The target is a PaaI family thioesterase from Bacillota, or possibly one domain of it.

Target sequence: MEISRELFDRLVDLRRTTNRFMIEAGIEITEAEEGTATTKLVTSEQKHQNPQGVVQGGVLMTMADAAMATALVSFNDAVATVDMNYHFLGAVHSGDTVICRATIIKAGRKVVVTEAMLYVEERLIGRATATFLRSGRKMIEE

Starting nanobody: QVQLVESGGGLVQVGGSLRLSCVVSGSVFKDYAVGWYRQAPGKRREMVADITATGHTRYAGSVKGRFTISRDNAKKTSYLQMNNVKPEDTGVYYCRLEGARTYWGQGTQVTVSS

Computed backbone of the complex, before any changes:
């Protein structure tokens, strides 16, 4: 890892504390290392249920985007999502805990490709890929 | 109940080769990422290599070009091929299975002698 552990931890903390949409949805960053990240969501009927009585798909996509973007924090680079593909592989019901594990697949100077896998217990319920554009603007100046 | 059993550790001479295996039981192995980690005395456990459920691999810089991670979903097994080993490769090697939960094996000792 090219950056210090201290700077890395600050970058992760920045994401934990300033991403308002993630926080409002109840999505937590529970693990982050160079090139990987994990988000967790305890779903609830009050916050996340769609009209069909299951967890709203957009919430799952949000936690995947958050995990994949966090996997990039070691670059200390503001990023923008260019695209995301998400496959809904299993239902998620209120009260389920969803774990999303993201990793970098390919990192270039400007473009980073990532993937994420989402689970409820031992069941794979979703899979995502995303492409991010690195802005060249540091998230934290040293 | 998910269990991970590492094997293949032992004594190996500098420049030699060794293959570690991690056999997994009690899971849908194909849906999970697998990692190999190592811990030398007095040091933090560090990532060596991992392989996603879809087959994408990553390597620590210190082992890139020398170690190869692979998986065989039919056998529920991950392998770590260690070539051209160095004294700094000495440590306990752990298999990690990553899904909704993280599972660790008991570890296998690798000792590189000069």

The site lies mostly on strands, around target R101, I105, E115 and Y119, and extends to loop residues E34 and E122. Numbering runs sequentially along each chain, with no antibody scheme, and every mutation is in the binder. All structures and binding outcomes here come from computation, not measurement.

## Round 1

CDR3 residue T102 hydrogen-bonds to target R101. What does T to I at position 102 do?

Prediction: The modelled interaction gets stronger, and this becomes the running best. I102 packs against target R101, which also gains a hydrogen bond from the binder's A100 backbone. A nonpolar side chain may suit the arginine's hydrocarbon stem.

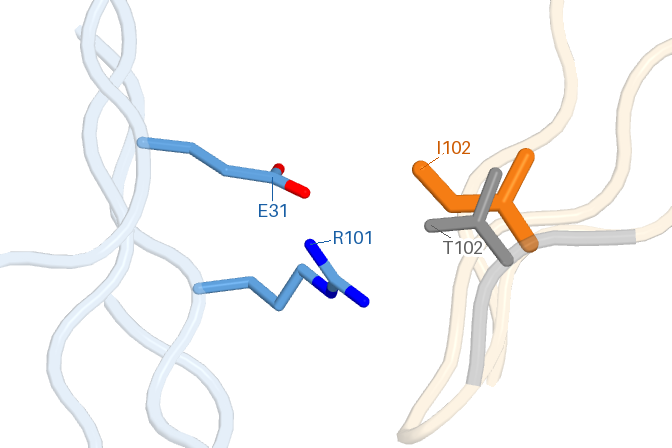
T to I at position 102 near target E31 and R101, with the old side chain gray, the new one orange and target residues blue. Throughout, dashed lines are the polar contacts of just the one model drawn; the discussion ignores those that don't recur across predictions.

## Round 2

I102 rests against target R101. How does I to R at position 102 fare?

Prediction: It is computed to be very unfavorable and is dropped. No reliable binding pose emerges, plausibly because the two arginines repel.

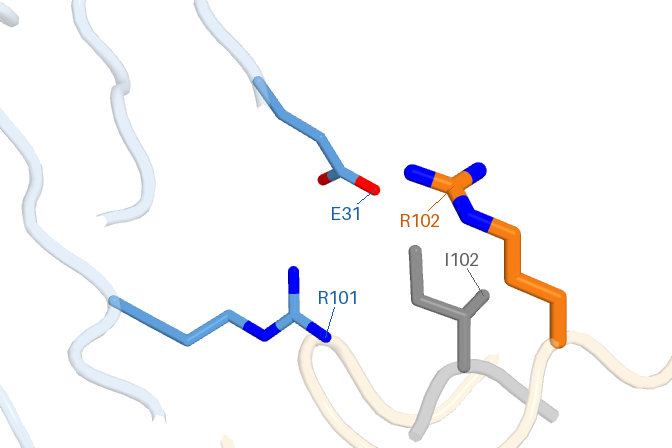
I to R at position 102, overlaid on the earlier pose, with target E31 and R101.

## Round 3

With I102 still against target R101, what about I to V at position 102?

Prediction: The mutation is predicted to be harmless but no improvement, so isoleucine stays. V102 hardly reaches target R101, and binder E98 now lies near the like-charged target E31. Nonpolar, branched character may matter more here than close packing.

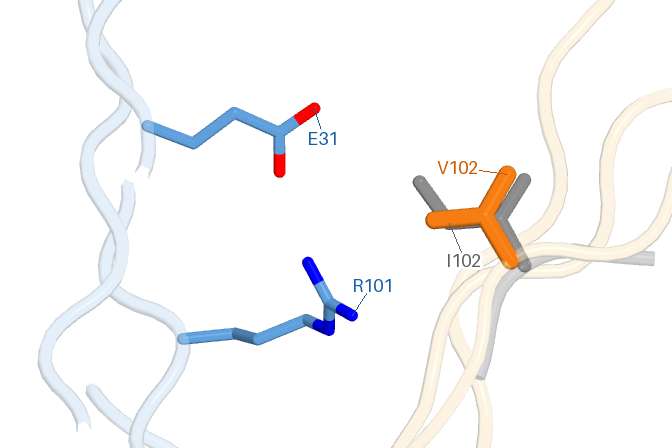
I to V at position 102, with target E31 and R101.

## Round 4

Y103 in CDR3 hydrogen-bonds to target E122. What follows from Y to R at position 103?

Prediction: The modelled interaction gets much weaker, and tyrosine stays. R103 forms a salt bridge with target E122, but binder E98 loses its packing on target R101, while binder R44 and R96 sit near target R5 and R101, respectively. These changes may outweigh the new charge pair.

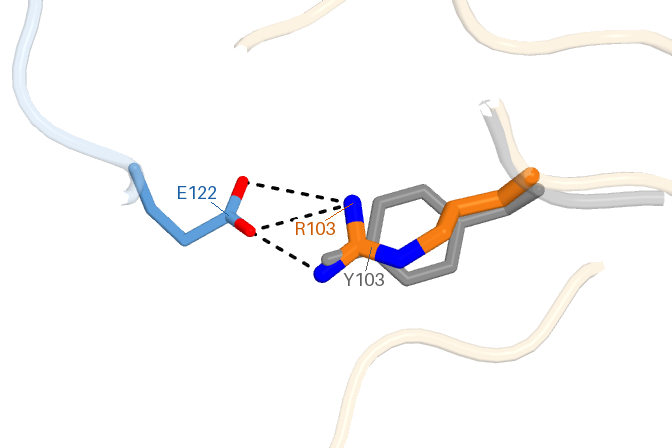
Y to R at position 103, with target E122.

## Round 5

Y32 in CDR1 packs on target Y119 and hydrogen-bonds to target E122's side chain and backbone; H56 in CDR2 lies against target I105. What do Y to D at position 32 and H to S at position 56 do?

Prediction: The pair is predicted to diminish binding sharply and is discarded. The complex cannot be modelled with confidence. Aspartate could repel target E122 and serine could lose the packing, but their effects cannot be separated.

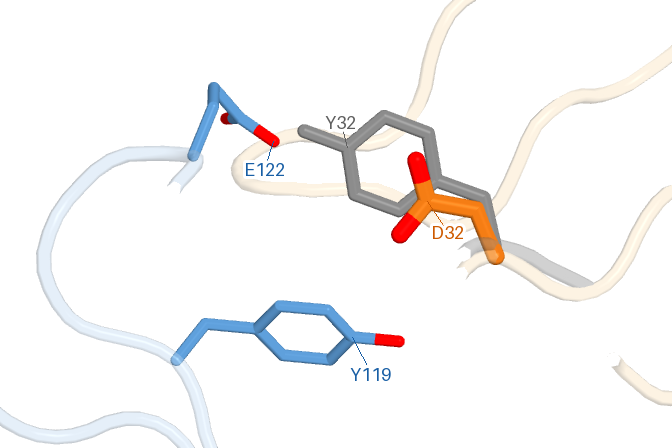
Y to D at position 32, overlaid on the earlier pose, with target Y119 and E122.

## Round 6

E98 in CDR3 packs on target R101 and forms a salt bridge with it. How does E to Y at position 98 fare?

Prediction: It is predicted to boost binding and joins the running best. Y98 packs on target T36 and R101 and hydrogen-bonds to target T38 and the A37 backbone. This broader contact probably outweighs the lost salt bridge. Elsewhere, binder V28 gains packing on target E122, while binder Y103 loses its bond there and binder Y32 its packing on target Y119.

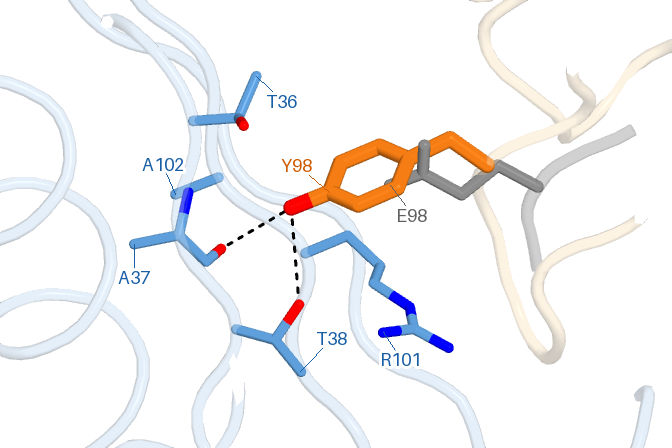
E to Y at position 98, with target T36, A37, T38, R101 and A102.

## Round 7

Y32 still hydrogen-bonds to target E122. What does Y to N at position 32 do?

Prediction: The computed effect is strongly unfavorable, so tyrosine remains. N32 only grazes target Y119 and appears too short to reach target E122. Binder Y103 regains its bond to that glutamate, apparently without compensating.

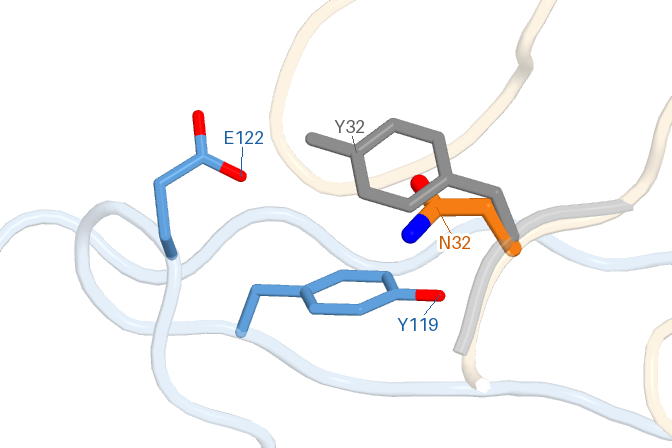
Y to N at position 32, with target Y119 and E122.

## Round 8

R58 in CDR2 hydrogen-bonds to the backbone of target E34 and packs on target G35, while I102 touches target R101. What about R to W at position 58 with I to L at position 102?

Prediction: Together they are predicted to be very harmful, and neither is kept. The binder's placement becomes uncertain. Tryptophan may fail to replace the backbone bond, though leucine's different branching could also contribute.

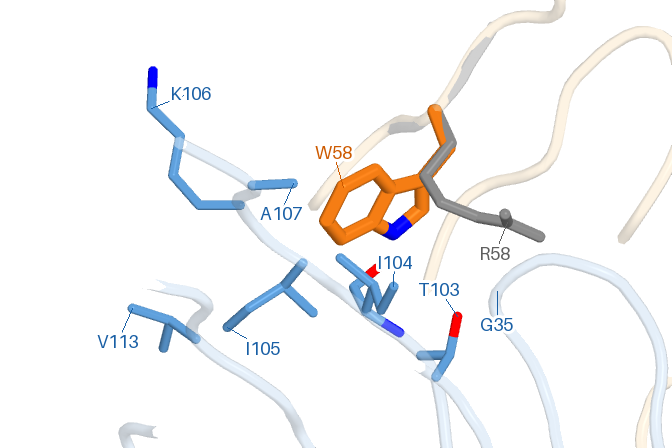
R to W at position 58, overlaid on the earlier pose, with target G35, T103, I104, I105, K106, A107 and V113.

## Round 9

R58 contacts target E34 and G35, and the binder's own R101, in CDR3, brushes target R101 and E122. What follows from R to M at position 58 and R to G at position 101?

Prediction: The modelled interaction gets far weaker, with no dependable pose, and both arginines stay. Methionine cannot donate the same hydrogen bond, and glycine may loosen CDR3; either could be responsible.

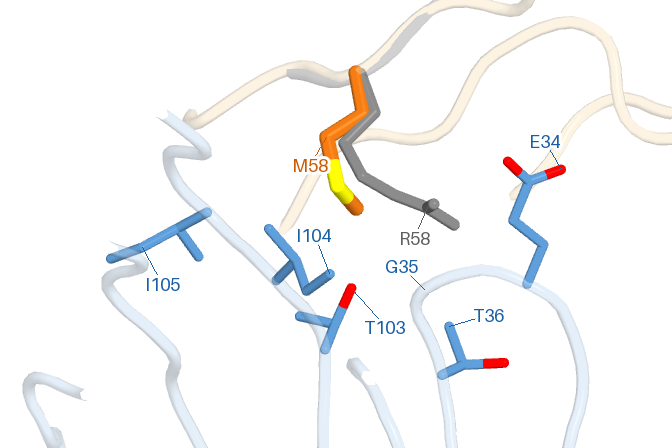
R to M at position 58, overlaid on the earlier pose, with target E34, G35, T36, T103, I104 and I105.

## Round 10

The backbone of G99 in CDR3 hydrogen-bonds to target R101. How does G to V at position 99 fare?

Prediction: Valine is predicted to diminish binding greatly and is set aside. No convincing pose is found. The loop may need glycine's small size or unusual backbone angles to make this bond.

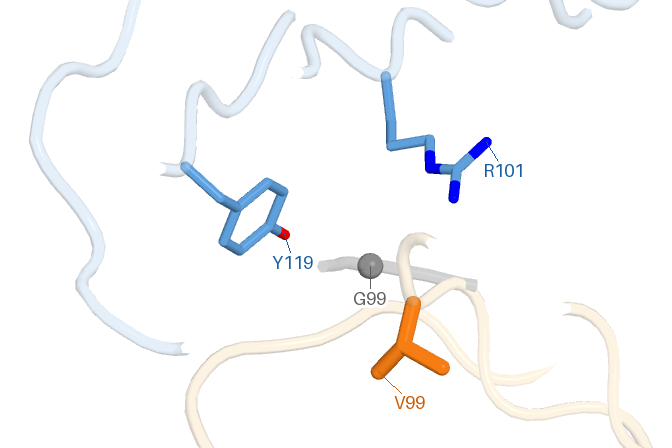
G to V at position 99, overlaid on the earlier pose, with target R101 and Y119.

## Round 11

H56 packs on target I105, and Y103 now only skims target E122. What do H to D at position 56 and Y to G at position 103 do?

Prediction: The combination is computed to be highly unfavorable and is dropped. It yields no trustworthy pose. Aspartate may be poorly suited beside target I105 and the acidic E115, or glycine may leave CDR3 unsupported.

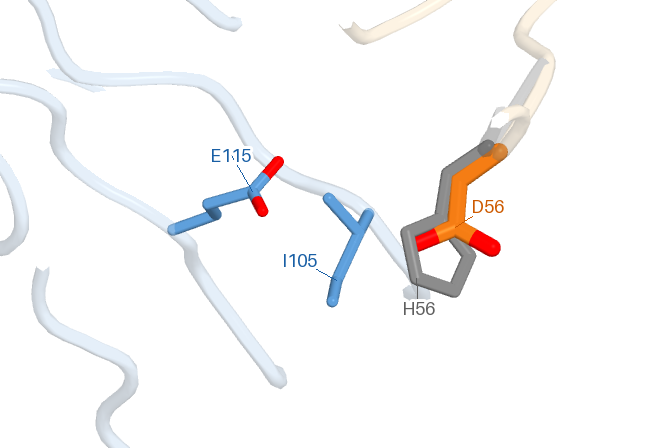
H to D at position 56, overlaid on the earlier pose, with target I105 and E115.

## Round 12

Binder R101 makes only glancing contact with target R101 and E122. What about R to N at position 101?

Prediction: The modelled interaction is essentially unchanged, and the running best keeps arginine. N101 hydrogen-bonds to target E122. Positive charge seems dispensable here.

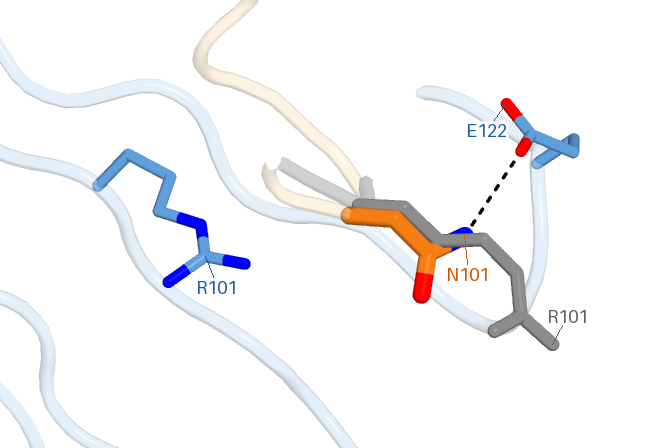
R to N at position 101, with target R101 and E122.

## Round 13

In CDR1, V28 packs on target E122, while D31 packs on target L124 and bonds through its backbone to target Y119. What follows from V to L at position 28 and D to G at position 31?

Prediction: The pair is predicted to be severely harmful and is not retained. The pose is no longer reliable. Leucine might crowd target E122, or glycine might sacrifice packing and loop rigidity.

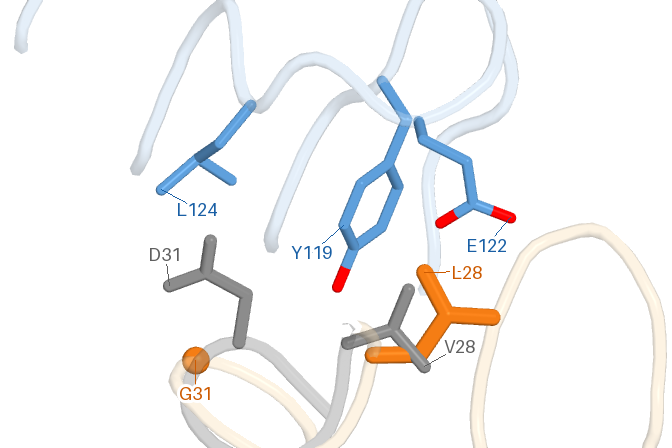
V to L at position 28 and D to G at position 31, overlaid on the earlier pose, with target Y119, E122 and L124.

## Round 14

Binder R101 still lightly touches target R101 and E122. How does R to L at position 101 fare?

Prediction: The modelled interaction gets much weaker, so arginine stays. L101 makes similarly faint contacts; binder V28 loses its packing on target E122, and binder Y98 gains a bond to the target A102 backbone. These contacts do not clearly explain the drop. Since asparagine is tolerated, these charged surroundings may prefer a polar residue.

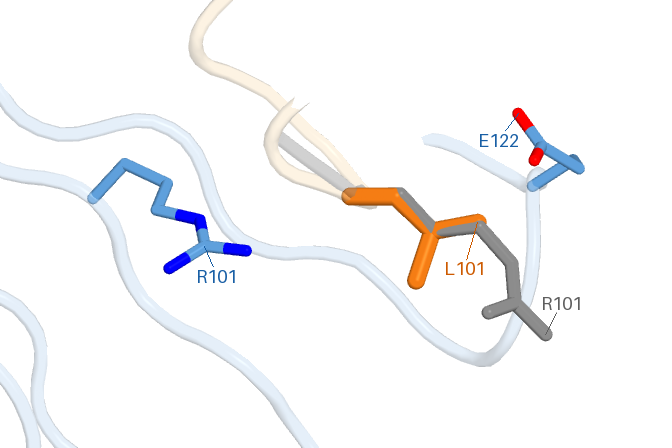
R to L at position 101, with target R101 and E122.

## Round 15

V28 packs on target E122, and Y98 contacts target T36, A37, T38 and R101. What do V to A at position 28 and Y to W at position 98 do?

Prediction: The pair is predicted to be helpful and becomes the running best. W98 hydrogen-bonds to target E31 and packs on target E31, T36, A37, R101 and A102. Binder A28 scarcely touches target E122, and binder A100 loses its backbone bond to target R101. The larger ring plausibly covers the strands better, but neither mutation is tested alone.

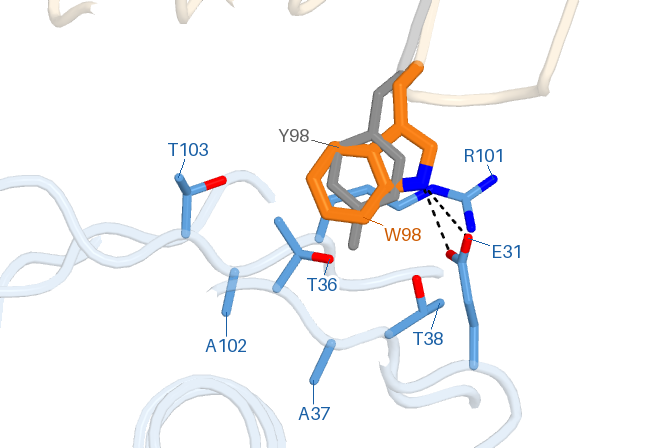
Y to W at position 98, with target E31, T36, A37, T38, R101, A102 and T103.

## What the predictions favor

The best design overall carries V to A at position 28, E to W at position 98 and T to I at position 102. It is predicted to bind far better than the starting nanobody, with a confidently modelled interface.

Final sequence: QVQLVESGGGLVQVGGSLRLSCVVSGSAFKDYAVGWYRQAPGKRREMVADITATGHTRYAGSVKGRFTISRDNAKKTSYLQMNNVKPEDTGVYYCRLWGARIYWGQGTQVTVSS

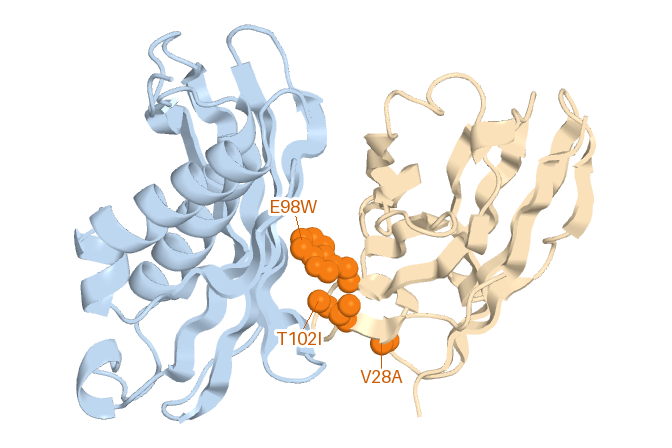
The final complex, with the target pale blue, the binder pale orange and side chains that differ from the start as orange spheres.

The predictions favor a CDR3 built around target R101: a large aromatic that can hydrogen-bond at position 98, glycine at 99, and isoleucine or valine at 102. Binder position 101 accepts polar arginine or asparagine, and position 32 favors tyrosine reaching target E122.

Binder D31, H56 and R58 contact target Y119, I105 and E34, respectively, and look worth keeping, though they are changed only in paired mutations. Binder T52 and T54 hydrogen-bond to target E115 but are never varied.

The predictions argue against arginine at binder position 102 or 103, valine at 99, leucine at 101 and asparagine at 32. On this surface, broad aromatic contact appears to be worth more than a single salt bridge.